Mutational analysis of a minibinder against a DUF4242 domain protein

The binder covers a largely helical face of its target, a DUF4242 domain-containing protein from Campylobacterales, along with an adjoining strand. Two binder helices lie across this surface, where a hydrophobic patch is bordered by glutamates and glutamines.

Target sequence: MTQLKNISNFVGMEFATFKLKEGITEETMLQIINEVDKNFLQKEEGFLGHCTLKGNDGVYADVAFATTQEKAQEICAKWMENDLALKYIELIDESSVNMTFWNRIK

Starting binder sequence: SNHPNGEKTPEEIALEAEIDELSAQKTVPLFKQMMGLLQLANHPDLSEEDRAEIYQEIKELKEEFDKVLAESKQARRELAAAQ

Structure prediction before any mutation:
């Protein structure tokens, strides 16, 4: 599932942490993420891959790699135009979301 | 390492990071607002008229988001031209 093969050239990154809504399973989240990978992210210019991570405290993260931070931000904008984004967002406790953008320095 | 840094100075990299930071200070809150509105639009008690109003607000936030990104692109072009 990890799409890290092409990340050697990444300069921009989005790092988001979040919790799932009560009753939502990790399996359900991963199924929707797989649909997003197949039907949206693979086609986006500048997208280099992403990882879904689980922390020790049960918080999840999605780390997305892009050629530039500008491209990472553009991809977020395109999420809002996509029906899969609605399905993914509905799983997430919105108040728990912390979203940051990063530039690679090494 | 396959880092594409052969054409950029440390100063140019730092200035691009500053442009990105200023952009993200605006786009991150806009994205969070749109995400909240999308969840509100799925509330089962909404009329079709209320839902349409929420989607119109989302569209307006997306236009503002895109304007921020367009300004960022212009700032990057001006930085590159100064090199």
């Amino acid at each position: 599932m990890t799409q890290l093969k092409n990340i050697s050239n990444f300069v921009g990154m989005e790092f988001a942490t979040f919790k799932l809504k009560e009753g939502i399973t990790e399996e359900t989240m991963l199924q929707i993420i797989n649909e997003v990978d197949k039907n949206f992210l693979q086609k986006e210019e500048g997208f280099l891959g992403h990882c879904t991570l689980k922390g020790n405290d049960g918080v999840y993260a999605d780390v997305a790699f892009a050629t530039t931070q500008e491209k990472a931000q553009e991809i977020c904008a395109k999420w809002m135009e996509n029906d899969l984004a609605l399905k993914y967002i509905e799983l997430i406790d919105e108040s728990s979301v912390n979203m940051t953008f990063w530039n690679r320095i090494k | 390492s396959n880092h594409p840094n052969g054409e950029k100075t440390p100063e140019e990299i730092a200035l691009e990071a500053e442009i990105d930071e200023l952009s993200a200070q605006k786009t991150v809150p806009l994205f969070k607002q749109m995400m909240g509105l999308l969840q509100l639009a799925n509330h089962p008690d909404l009329s079709e008229e209320d839902r349409a109003e929420i989607y119109q607000e989302i569209k307006e936030l997306k236009e503002e988001f895109d304007k921020v990104l367009a300004e960022s692109k212009q700032a990057r072009r001006e930085l590159a031209a100064a090199q």

All structures and effects on binding are computed, not measured, and may be mistaken. Mutated residues always belong to the binder, and their contact partners to the target. Each variant is made from the current lead, initially the starting binder, and replaces it only if favored.

1. L38F+Q39R alters the first helix, where Leu38 rests on target Met80 and Leu86, and Gln39 touches Glu94 and hydrogen-bonds to the Ile89 and Ile92 backbone. The calculation disfavors the variant. Phe38 keeps the same partners, while Arg39 trades the hydrogen bonds for a Glu94 salt bridge, possibly offset by repulsion from target Lys21.

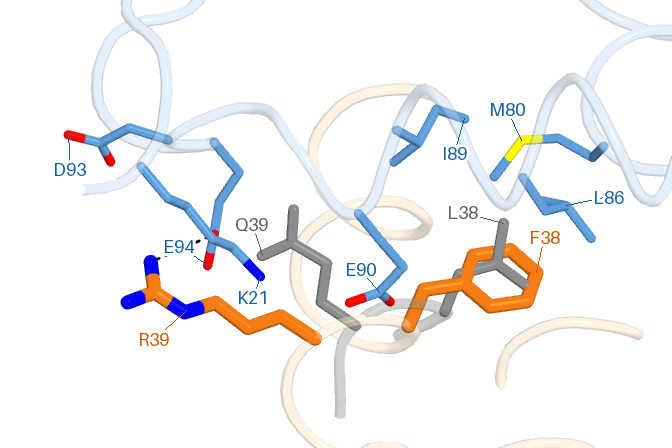
L38F+Q39R near target Lys21, Met80, Leu86 and Glu94, with old side chains gray, new ones orange and target residues blue. Throughout, dashed lines are the polar contacts of just the one model drawn; some don't hold up in repeat predictions, and the text doesn't count them.

2. In the second helix, K62L+F65Y+D66I replaces a lysine paired with target Glu81, a phenylalanine against Gln73 and Ala77, and an aspartate grazing Ala77. The modelled interface deteriorates sharply. No reliable binding geometry emerges, so the lost salt bridge is only a possible cause.

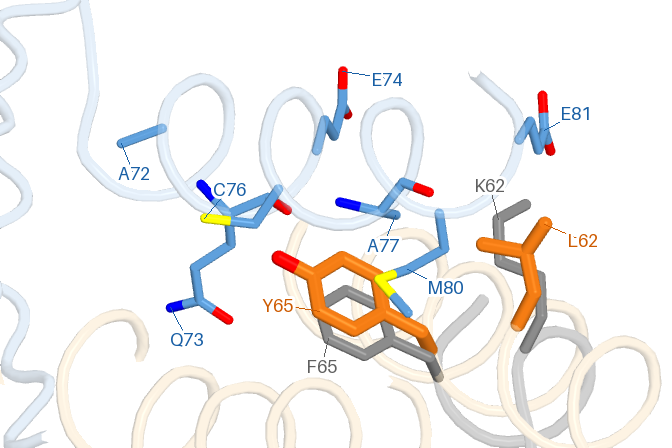
K62L and F65Y, overlaid on the earlier pose, near target Gln73, Ala77 and Glu81.

3. Q39Y+K62L+L69Y changes the backbone-bonding Gln39, the Glu81 partner Lys62, and Leu69, which lies against target Gln73 and Glu74. This variant is inferior by the score. Tyr39 meets Lys21 and Glu94, and Tyr69 hydrogen-bonds to Glu74, but binder positions 62 and 73 lose their salt bridges. The added packing may not repay lost charge pairing on this acidic helix.

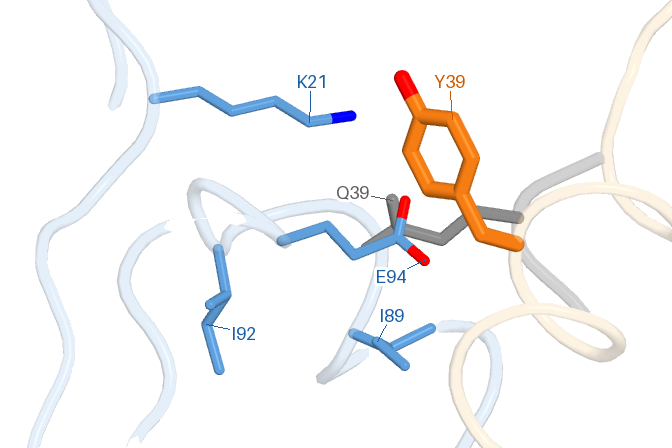
Q39Y beside target Lys21, Ile89, Ile92 and Glu94.

4. P4N+S23H+F31V affects a loop proline on target Val11, a serine hydrogen-bonded to Gln73, and a ring contacting Cys76, Met80 and Met99. It is predicted to destabilize the complex greatly. The binder cannot be placed with confidence; valine may underfill the hydrophobic patch, although its effect is not isolated.

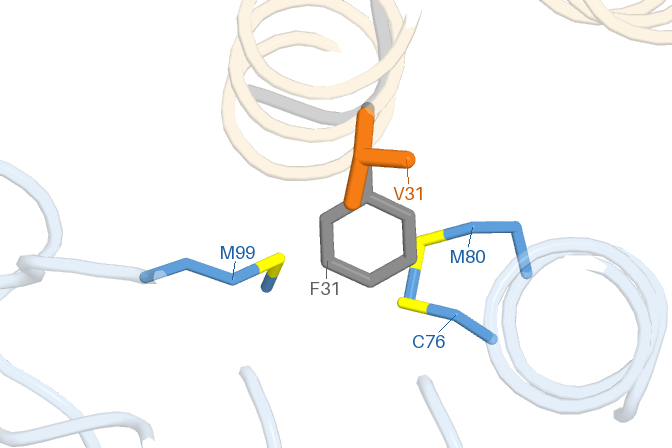
F31V facing target Cys76, Met80 and Met99.

5. P29A+Q39R+N42R replaces Pro29, which has no persistent partner, Gln39 at the target backbone, and Asn42, hydrogen-bonded to Glu90. The modelled interface deteriorates. Arg39 and Arg42 form salt bridges with Glu94 and Glu90, respectively, so added charge pairing alone seems insufficient here.

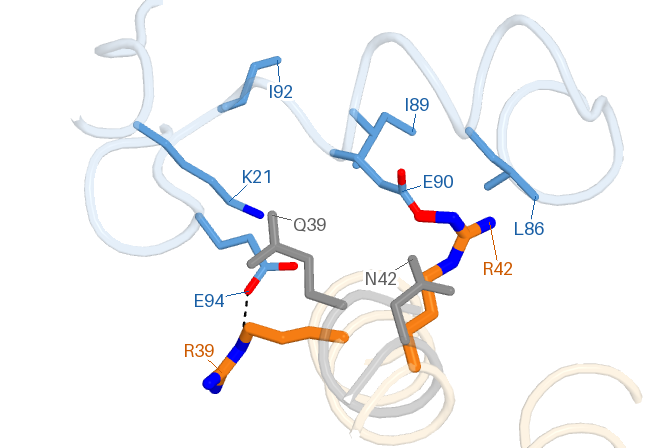
Q39R and N42R near target Lys21, Glu90 and Glu94.

6. S23A+Q39K+K62A exchanges the polar partners of target Gln73, the Ile89 and Ile92 backbone, and Glu81. The calculation strongly disfavors it. Both alanines scarcely reach the target, and Lys39 merely leans on Glu94. The combined loss of hydrogen bonds and a salt bridge is the likely cost.

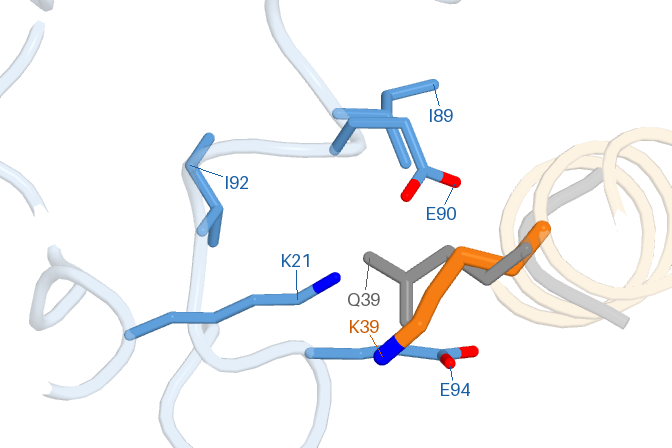
Q39K near target Ile89, Ile92 and Glu94.

7. S23A+F31Q+Q39K again changes the hydrogen-bonding Ser23 and Gln39, now with Phe31 on the hydrophobic patch. By the score, it is far inferior. Its placement is uncertain, but burying a polar amide against cysteine and methionines is plausibly costly.

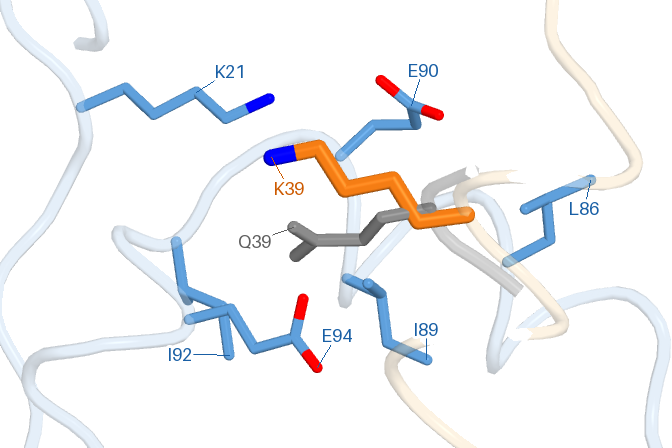
Q39K with target Lys21, Glu90 and Glu94.

8. M35L+L38F+L69F swaps hydrophobic residues: Met35 on target Ile89, Glu94 and Val97, Leu38 on Met80 and Leu86, and Leu69 on Gln73 and Glu74. A large destabilization is predicted. The new rings might crowd the interface, though there is no dependable model to check this against.

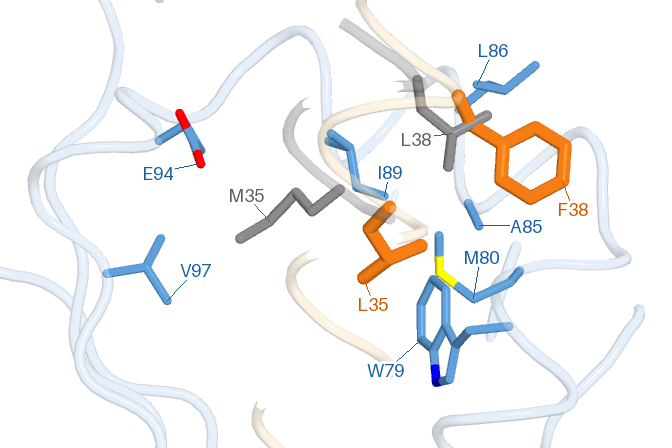
M35L and L38F, overlaid on the earlier pose, near target Met80, Leu86, Ile89 and Val97.

9. E16Q+A24V+D66E changes Ala24, against target Phe101, and acidic residues that only brush Asn103 and Ala77. The variant is heavily disfavored, and no clear arrangement is found. Branched valine may be too bulky where the helix approaches Phe101.

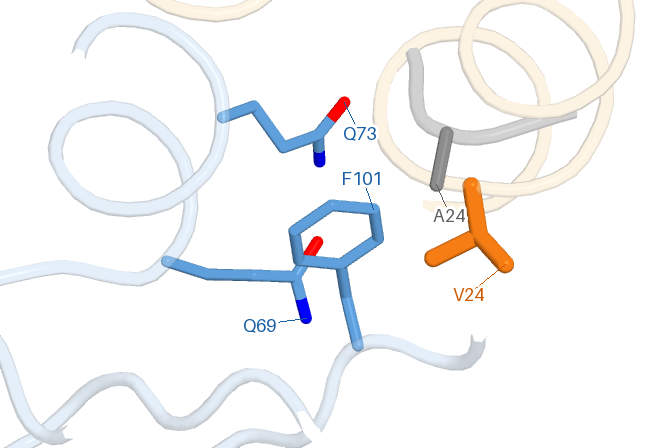
A24V among target Gln69, Gln73 and Phe101.

10. E21Q+F65Y modifies Glu21, which lacks a stable contact, and Phe65, lying on target Gln73 and Ala77. The modelled interface improves, and this becomes the current lead. Gln21 hydrogen-bonds to the Phe101 backbone, while Tyr65 keeps the ring's packing and bonds to the Gln73 backbone. Binder Ala17 and Asp20 also settle against Asn103. Either mutation could be responsible, since each adds a polar anchor with little change in shape.

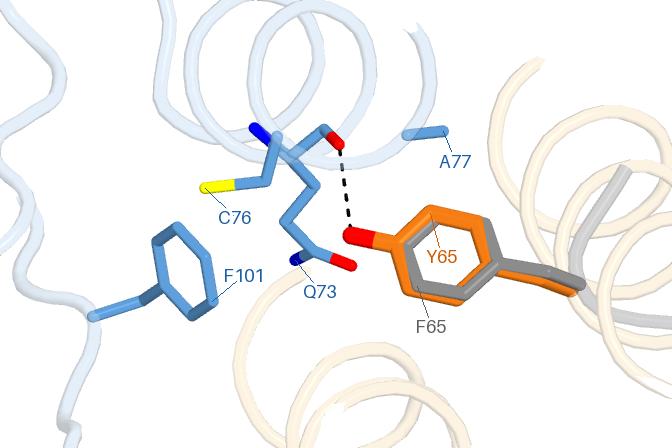
F65Y beside target Gln73, Cys76 and Ala77.

11. A24G+V28A+R76K trims two residues touching target Phe101 and replaces the arginine paired with Glu70. The calculation favors the variant, so all three mutations are carried forward. Gly24 makes only glancing contact, Ala28 reaches Met99 as well as Phe101, and Lys76 preserves the salt bridge. Binder Phe31 gains Trp79 and Lys32 packs against Glu94 and Val97, although Asp20 loses Asn103. Smaller side chains probably let the helix sit closer to the strand.

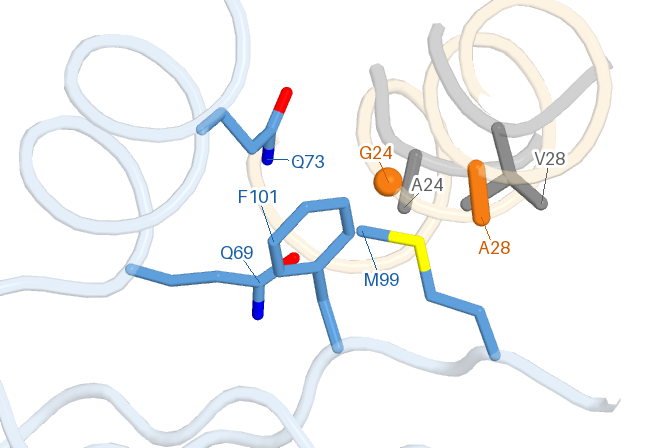
A24G and V28A opposite target Met99 and Phe101.

12. F31L+K32E+L69V alters Phe31 in the hydrophobic patch, Lys32, hydrogen-bonded to the target Val97 backbone, and Leu69 on Gln73 and Glu74. It is predicted to destabilize the complex. Leu31 gains Phe101 but loses Trp79, Glu32 shifts to Asn98 and Met99, and Val69 retains only Glu74. Thinner packing and added negative charge against an acidic surface may both contribute.

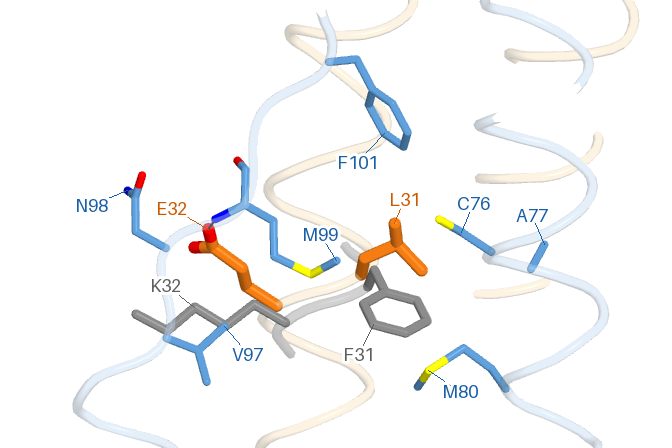
F31L and K32E near target Cys76, Met80, Asn98 and Met99.

13. A28E+F31Q places polar groups where Ala28 touches target Met99 and Phe101, and Phe31 touches Cys76, Trp79, Met80 and Met99. The result is far inferior by the score, with no trustworthy geometry. This nonpolar surface probably cannot compensate either group for shedding its water.

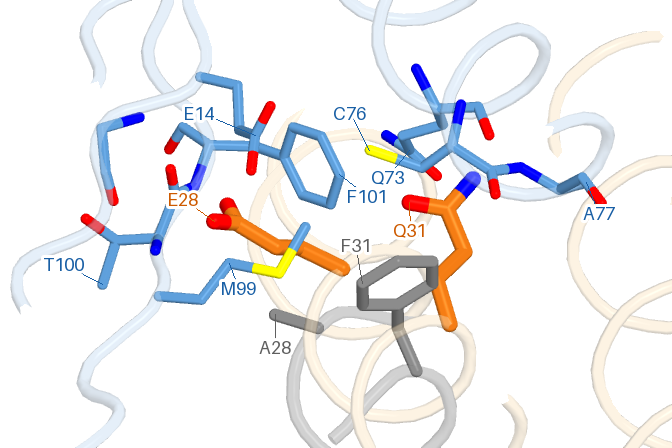
A28E+F31Q, overlaid on the earlier pose, near target Cys76, Met99 and Phe101.

14. D20E+F31Q+M35A changes Asp20, against target Gln69 and near Glu70, along with Phe31 on the patch and Met35 on Ile89, Glu94 and Val97. The modelled interface deteriorates severely. Contacts cannot be assigned reliably, but removing two large hydrophobic side chains is a likely cause.

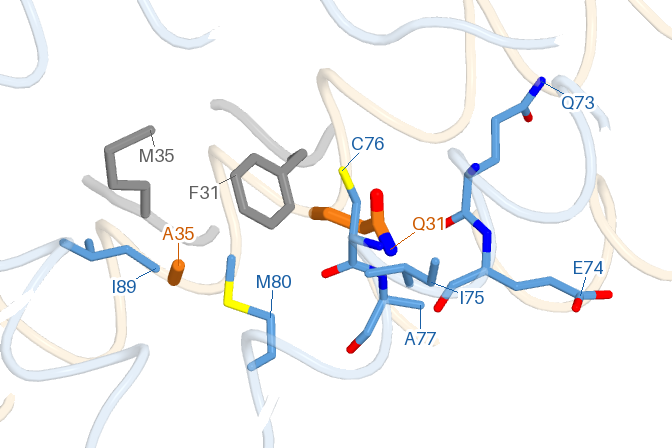
F31Q and M35A, overlaid on the earlier pose, near target Cys76, Met80 and Ile89.

15. K32M+N42M+K76Y replaces Lys32 at the target Val97 backbone, Asn42, now only skimming Glu90, and Lys76, paired with Glu70. The calculation disfavors the combination. Met32 lies along Val97 to Met99 and Met42 meets Glu90, but Tyr76 hardly reaches Glu70. The hydrogen bond and salt bridge given up by the lysines may outweigh the new contacts.

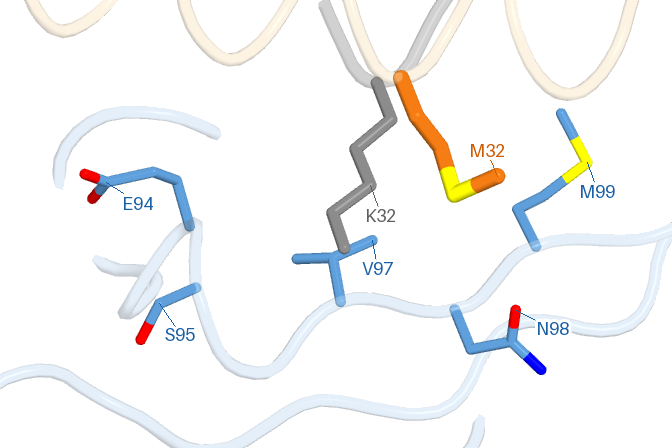
K32M alongside target Val97, Asn98 and Met99.

16. S23A+Q39K+Y65F changes Ser23 and Tyr65, both hydrogen-bonded to target Gln73, and Gln39, bonded to the Ile89 and Ile92 backbone. Marked destabilization is predicted. All these bonds disappear, and Lys39 pairs with Glu94 but sits near the like-charged Lys21. Every variant containing both S23A and Q39K has fared very poorly, which suggests a cost in that pair without separating its members.

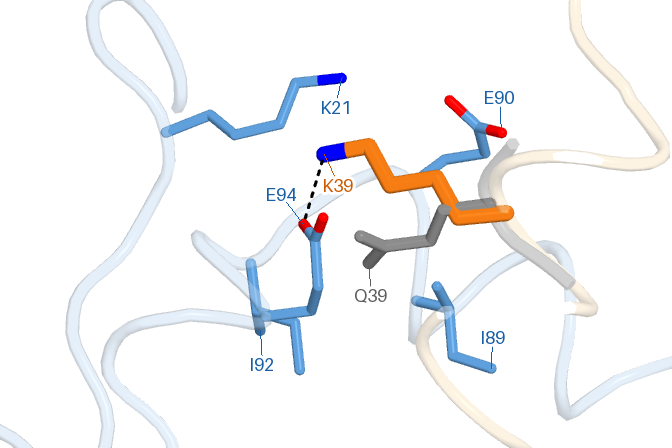
Q39K near target Lys21, Ile89 and Glu94.

17. M35L+Q39A+N42K alters Met35 on target Ile89, Glu94 and Val97, the backbone-bonding Gln39, and Asn42 at the edge of Glu90. Superior by the score, it becomes the current lead. Leu35 keeps Ile89 and Val97, Ala39 rests on Glu94, and Lys42 forms a salt bridge with Glu90. The Gln39 hydrogen bonds thus appear dispensable in this setting. Variant 5 also paired with Glu90, so the benefit may depend on having a small, neutral residue at 39, although no mutation is tested alone.

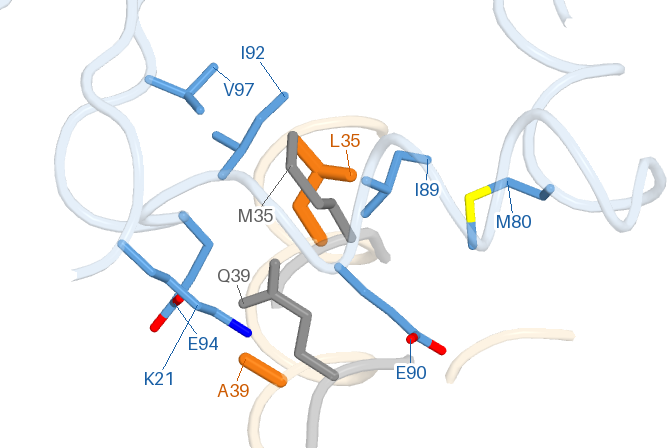
M35L and Q39A near target Ile89, Glu94 and Val97.

18. F31V+K32N+A39N changes Phe31 on the patch, Lys32 at target Val97 and Ala39 on Glu94. The modelled interface deteriorates. Asn32 hydrogen-bonds to the Met99 backbone, and Asn39 to Lys21, Glu94 and the Ile92 backbone. However, Val31 loses Trp79 and Met80, and binder Leu35 and Leu38 lose Val97 and Met80, respectively. Extra hydrogen bonds apparently fail to replace this hydrophobic packing.

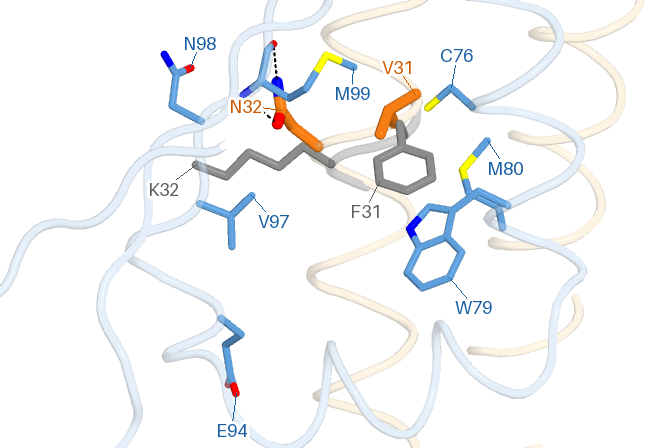
F31V and K32N near target Trp79, Met80, Val97 and Met99.

19. A17H+K32M+Y65Q replaces Ala17 against target Asn103, together with Lys32 and Tyr65, which bond to the backbone at Val97 and Gln73. The variant is disfavored by the calculation. His17 keeps the same contacts, Met32 spreads along Val97 to Met99, and Gln65 touches only Ala77. Losing those backbone bonds and the aromatic ring probably explains the decline.

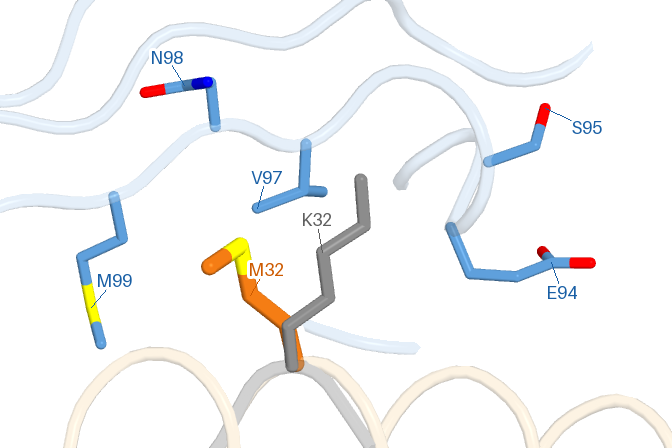
K32M beside target Val97, Asn98 and Met99.

The best design is variant 17, which is far superior to the starting binder by the score and carries E21Q+A24G+V28A+M35L+Q39A+N42K+F65Y+R76K.

Final sequence: SNHPNGEKTPEEIALEAEIDQLSGQKTAPLFKQMLGLLALAKHPDLSEEDRAEIYQEIKELKEEYDKVLAESKQAKRELAAAQ

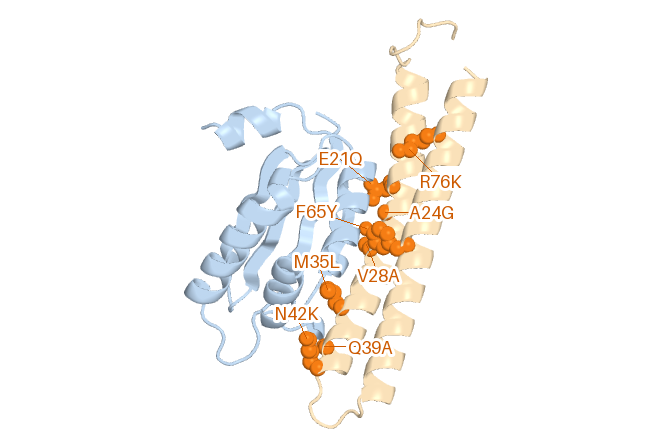
The final complex, with the target pale blue, the binder pale orange and side chains that differ from the start as orange spheres.

Because mutations were always combined, preferences at single positions remain inferences. The predictions favor a hydrophobic center, with binder Phe31 on target Cys76, Trp79, Met80 and Met99, supported by binder Met34, Leu35 and Leu38. Small residues suit positions 24 and 28, opposite target Phe101, and position 39, beside target Glu94.

Around this center, the calculations favor hydrogen bonds from binder Ser23, Thr27 and Tyr65 to target Gln73, and from binder Gln21 and Lys32 to the target backbone at Phe101 and Val97. Binder lysines at 42, 62, 73 and 76 complement target Glu90, Glu81, Glu74 and Glu70, respectively. The predictions argue against smaller or polar residues at 31, added bulk at 24, charge at 28, phenylalanine at 38, long basic or aromatic residues at 39, and exchanging the interface lysines for uncharged side chains.